Biochemist: What are the two sequences?

The target, a glutaredoxin: MTSVVIVEREGCSDCANANDLLERIQQERRDLTVRHVQAADPLGRTIIAELSAVEVPVVLVNGHYVAQGAISESLLRERIGSTGHAVDDRTPEYRSKRPHDQDHHCDACNEMS

The starting binder: DYLRDAIEFFEGLDPDEPVFGPPESAAYVAREIYYVFPDEDDEERVRRLALRVLRNYAEEFGITEEMTIGEFIEVLREDLAQ

Folding the sequences together gives this model.
Amino acid sequence: MTSVVIVEREGCSDCANANDLLERIQQERRDLTVRHVQAADPLGRTIIAELSAVEVPVVLVNGHYVAQGAISESLLRERIGSTGHAVDDRTPEYRSKRPHDQDHHCDACNEMS
Amino acid sequence: DYLRDAIEFFEGLDPDEPVFGPPESAAYVAREIYYVFPDEDDEERVRRLALRVLRNYAEEFGITEEMTIGEFIEVLREDLAQ
Repeated sequence: MTSVVIVEREGCSDCANANDLLERIQQERRDLTVRHVQAADPLGRTIIAELSAVEVPVVLVNGHYVAQGAISESLLRERIGSTGHAVDDRTPEYRSKRPHDQDHHCDACNEMS
Repeated sequence: DYLRDAIEFFEGLDPDEPVFGPPESAAYVAREIYYVFPDEDDEERVRRLALRVLRNYAEEFGITEEMTIGEFIEVLREDLAQ
């Protein structure tokens, strides 16, 4: 499970760009959750102060600061990939099976198919 | 959604207790901190951040650390109504 938190505000083009990136990555990985926090909210203000951030968006992956402001796609993907040990189909020599952790149940995947 | 959940939670506590006193108050907000910092092992850091969130809420409405849970619920209800 990879948890992404984005601290953002309305009318922020860098926030919109970061959210577009996160949506694309989320389509590729079913173990990615994204939480949106408004910068003005008490939680958002706390996060900004804790990280000494000076602009939005502020992005964390599993509680680790990634970047603020204009977010690099390659940096974001690297940080998300390193936490999830996701199978990268660009490196097939690993021979990773998609059912790598089949005895692992995903509670968030309680879907009615 | 957060505000309604918070109001429901705090309504189950003693309204005469200070909001910063009972460990249940910090424990409730700690869920939000663990949502942001899911791998955090340092419970004291989580508690400090949770109390900071509560203080940021209180500061927005001009409230002191001696605010009661009952008073905090009214703050949350006013915020929800906006």

Structural biologist: The site includes the target's helical residues P42, L43, R45, T46, I47 and E50, strand residues V5, R35 and L60, and loop residues N62 and G63. The binder meets it mainly through helix 2, the following loop and helix 3. All structures and outcomes here are computational predictions, presumably reasonable but not measured.

Biochemist: The first step is I33F+R52K, in binder helices 2 and 3. How does it fare?

Structural biologist: It ranks far worse, so the starting design remains the parent. Binder I33 only grazes target L43, and binder R52 rests against target T46. With both swapped, the binder cannot be placed reliably, and I can't separate their effects.

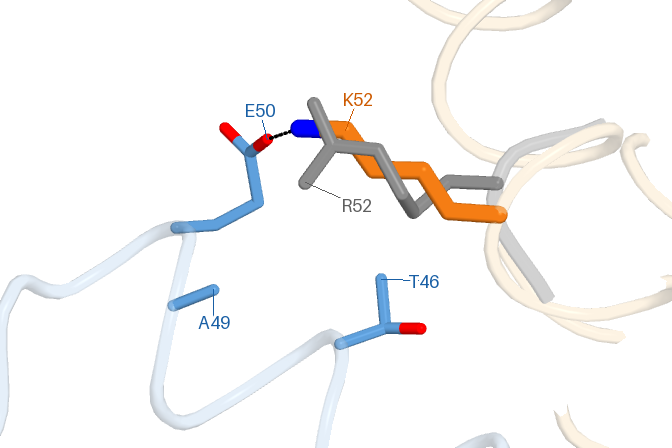
R52K near target T46, A49 and E50, with the old side chain gray, the new one orange and target residues blue. These views use one predicted model apiece and draw its polar contacts as dashes; the text follows the consensus of the predictions, so the two can differ.

Biochemist: What about D1P+P22V+Y34R+V75G?

Structural biologist: The set is predicted to be beneficial and becomes the parent. None of these positions, spread over loops and helices 2 and 4, holds a steady target contact before or after, so the interface offers no explanation.

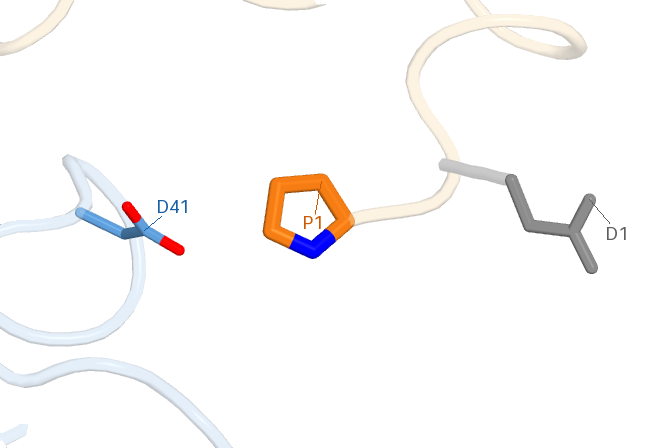
D1P and target D41, with the old binder overlaid on the new pose.

Biochemist: And E32R+R52K, in helices 2 and 3?

Structural biologist: That is computed to be strongly unfavorable. In this parent, binder E32 brushes target R35 and L43, and binder R52 leans on target T46; the variant has no dependable pose. An arginine at 32 might repel target R35, but R52K could also contribute.

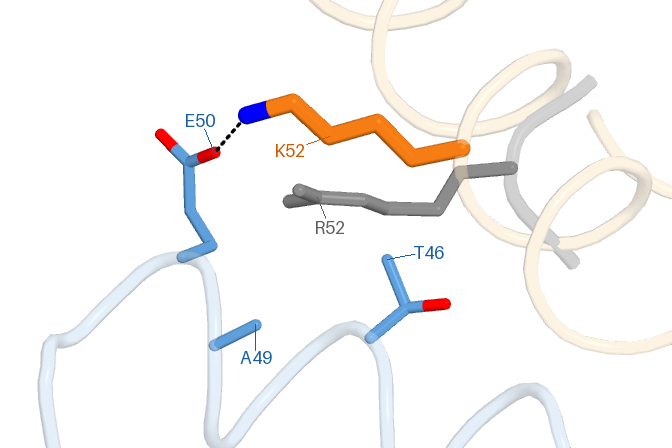
R52K with target T46, A49 and E50.

Biochemist: What does Y35E do in helix 2?

Structural biologist: It is predicted to strengthen binding and is kept. The tyrosine lies against target R35, whereas the glutamate forms a salt bridge with it. Binder V36 also gains a backbone-to-backbone hydrogen bond with target G63. A complementary charge seems to suit this arginine better than a ring does.

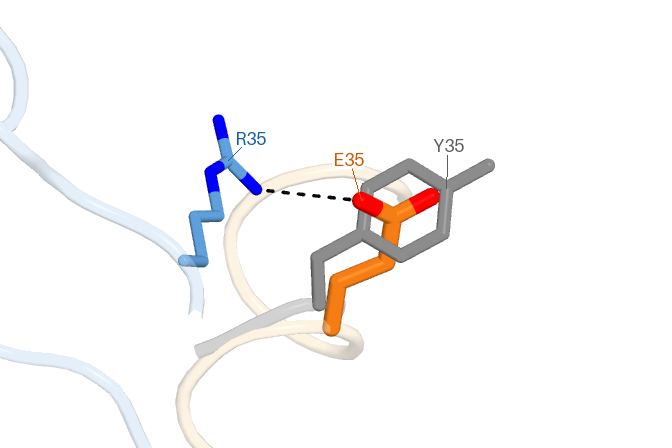
Y35E beside target R35.

Biochemist: How about D39Y+N56M, in the loop and helix 3?

Structural biologist: The pair ranks much worse. Binder D39 skims target N62 and H64, and the tyrosine settles against N62. Binder N56 hydrogen-bonds to target T46 and the backbone of target P42; methionine stays against target P42 and R45 but makes neither bond. Binder E59 also loses its salt bridge to target R45. Those polar losses may matter, though neither swap is isolated.

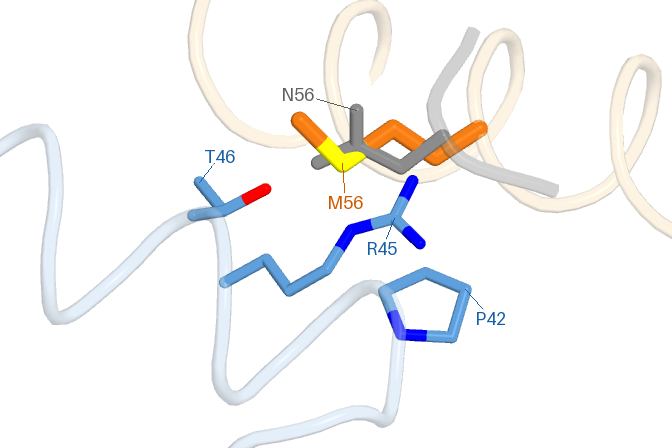
N56M among target P42, R45 and T46.

Biochemist: And R52N, in helix 3?

Structural biologist: This one is computed to be favorable and joins the parent. The arginine presses against target T46, while the shorter asparagine hardly reaches it. That contact appears dispensable, but its loss doesn't explain the gain.

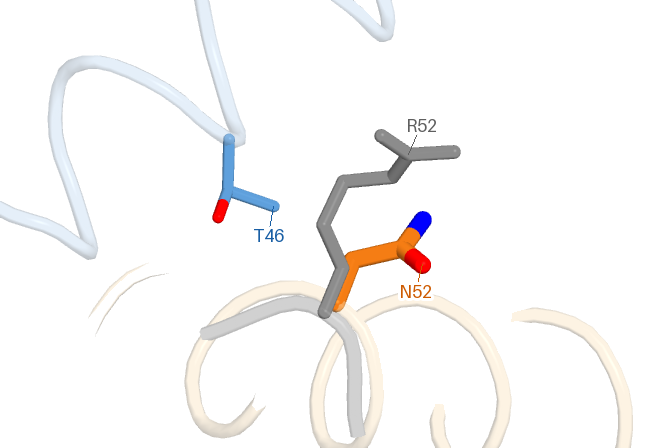
R52N next to target T46.

Biochemist: What happens with N56Y alone?

Structural biologist: It is predicted to weaken binding greatly. Tyrosine lies against target P42, R45 and T46, yet both of the asparagine's hydrogen bonds disappear. I infer that a compact amide, able to donate and accept hydrogen bonds, is worth more here than bulk.

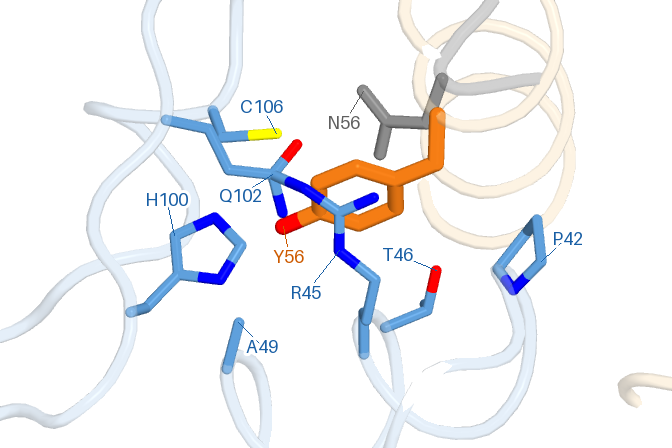
N56Y with target P42, R45, T46 and nearby residues, the old binder overlaid on the new pose.

Biochemist: Then L49I+N56E+Y57L+E60S, all in helix 3?

Structural biologist: Together they are predicted to be highly deleterious. Binder position 49 keeps target E50 but loses T46, position 57 still meets target P42, and position 60 loses its faint touch on P42. Glutamate at 56 gains a salt bridge to target R45 but drops both hydrogen bonds. That echoes the other swaps at 56, although any of these four could contribute.

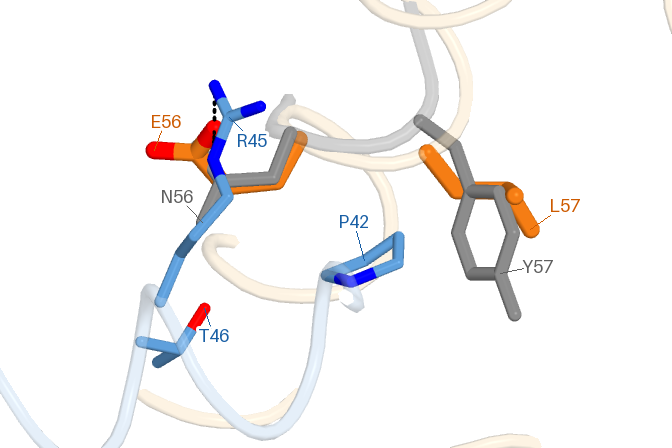
N56E+Y57L with target P42, R45 and T46.

Biochemist: What about F37H, in the loop after helix 2?

Structural biologist: It ranks far below the parent. The phenylalanine covers target L60 and G63, and with histidine the binder's placement becomes uncertain. A smaller, more polar ring is probably a poor match for that nonpolar surface.

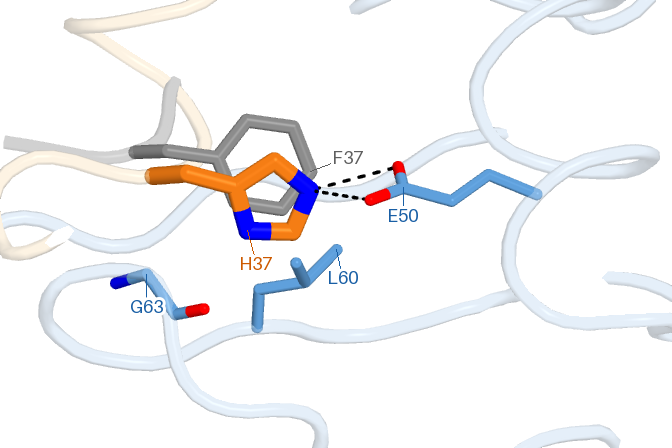
F37H with target E50, L60 and G63.

Biochemist: Back in helix 2, how does E35S do?

Structural biologist: The swap is computed to be very unfavorable. The salt bridge to target R35 gives way to a hydrogen bond, and a new bridge from binder E60 to target R45 doesn't make up the difference. Since glutamate outranks both tyrosine and serine, its charge is the likely advantage.

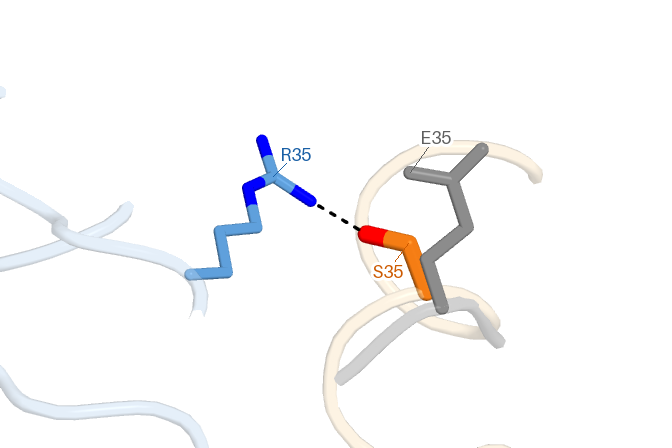
E35S facing target R35.

Biochemist: And L49N, in helix 3?

Structural biologist: It is predicted to be about neutral, and the parent keeps leucine. Either side chain sits against target T46 and E50. Both neighbors are polar, which may be why an amide of similar size is tolerated.

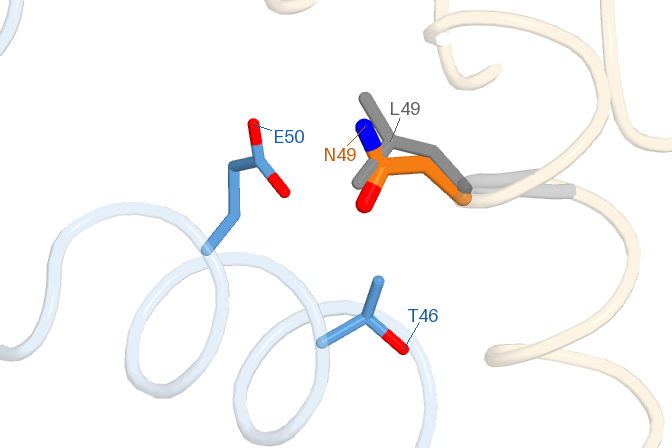
L49N with target T46 and E50.

Biochemist: What comes of R48Y+V53G, in the same helix?

Structural biologist: A large weakening of binding is predicted. Binder R48 forms a salt bridge with target E50, and binder V53 nestles among target P42, L43 and T46; the variant finds no trustworthy pose. Tyrosine removes the charge, while glycine removes a nonpolar side chain and tends to loosen helices. Either could be responsible.

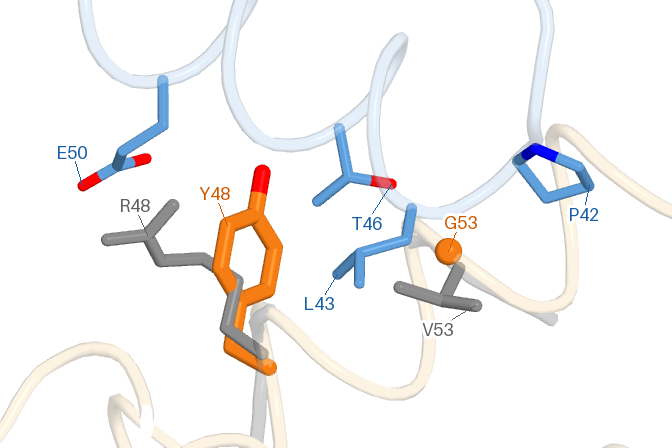
R48Y+V53G with target P42, L43, T46 and E50, the variant overlaid on the earlier design's pose.

Biochemist: How does Y57M fare, further along helix 3?

Structural biologist: It ranks much worse. Methionine, like tyrosine, touches target P42, but its neighbors shift. Binder L49 loses target T46, and binder N56 loses its bond to the target P42 backbone while gaining a backbone hydrogen bond with target R45. Aromatic rings pair well with proline, so tyrosine may help hold this helix in position.

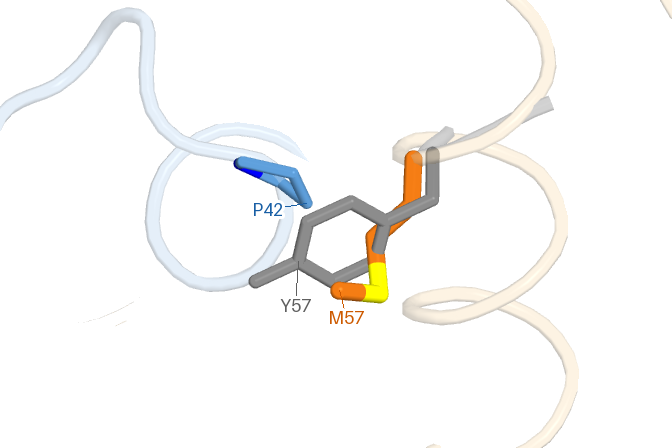
Y57M beside target P42.

Biochemist: And V36S, in helix 2?

Structural biologist: It is predicted to be strongly deleterious. Valine fits against target V5, L43 and I47, and with serine no convincing complex emerges. A small hydroxyl-bearing side chain presumably leaves that hydrophobic patch poorly covered.

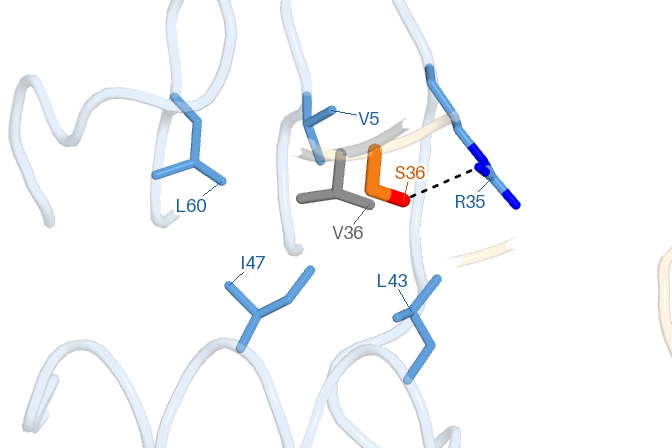
V36S with target V5, R35, L43, I47 and L60.

Biochemist: What about E32Q, also in helix 2?

Structural biologist: It is computed to be heavily unfavorable. In this parent, binder E32 makes a salt bridge with target R35, whereas glutamine merely brushes target L43. Binder L49 also loses target T46, while binder V53 gains a backbone hydrogen bond with it. Glutamate and glutamine have nearly the same shape, which points to the missing charge.

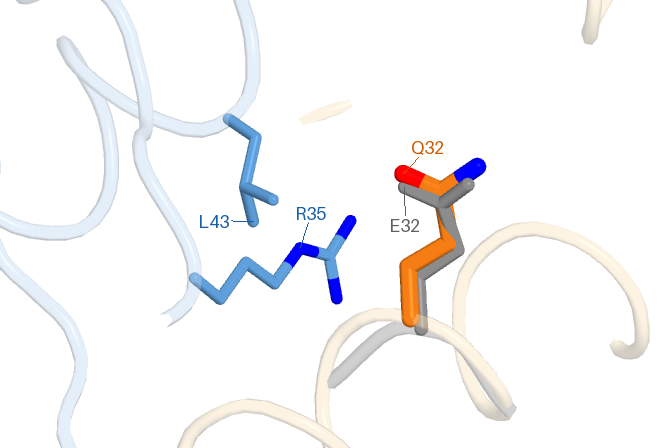
E32Q with target R35 and L43.

Biochemist: And S25A+D79K, in helices 2 and 4?

Structural biologist: The pair ranks better and is carried forward. Binder position 25 has no lasting target contact either way. Binder D79 has none either, but lysine forms a salt bridge with target D41. That charge pairing is a plausible reason, though alanine might also help by favoring the helix.

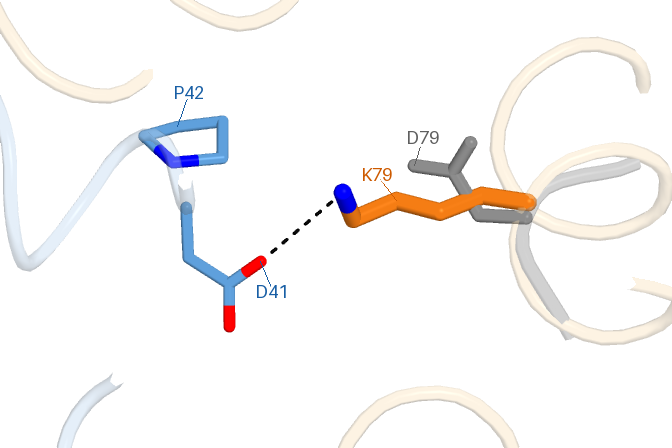
D79K with target D41 and P42, the old binder overlaid on the new pose.

Biochemist: Which design is best overall?

Structural biologist: That one, carrying D1P+P22V+S25A+Y34R+Y35E+R52N+V75G+D79K. It ranks far better than the start, and its interface is predicted with confidence.

Its sequence: PYLRDAIEFFEGLDPDEPVFGVPEAAAYVAREIREVFPDEDDEERVRRLALNVLRNYAEEFGITEEMTIGEFIEGLREKLAQ

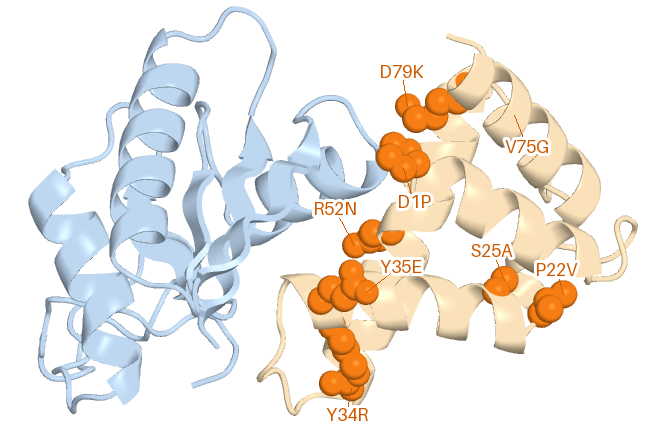
The whole final complex, target pale blue and binder pale orange, with side chains that differ from the start as orange spheres.

Biochemist: So what does this target want from a binder?

Structural biologist: The predictions favor a nonpolar center bordered by matched charges. Binder V36 covers target V5, L43 and I47, and binder F37 covers target L60 and G63. On helix 3, they favor the binder's aromatic Y57 against target P42, and its N56 hydrogen-bonding to target T46 and the P42 backbone. Binder V53 sits against this same stretch, though it is never swapped alone.

Acidic side chains are favored at binder 32 and 35, facing target R35. The best design also pairs binder E59 with target R45, binder R45 and R48 with target E50, and binder K79 with target D41, but no step isolates those positions. Binder 49 accepts leucine or asparagine, and 52 does better with asparagine than arginine.

The predictions argue against polar side chains at binder 36 or 37, removing the charge at 32 or 35, losing the ring at 57, and giving up the hydrogen bonds at 56 for extra bulk.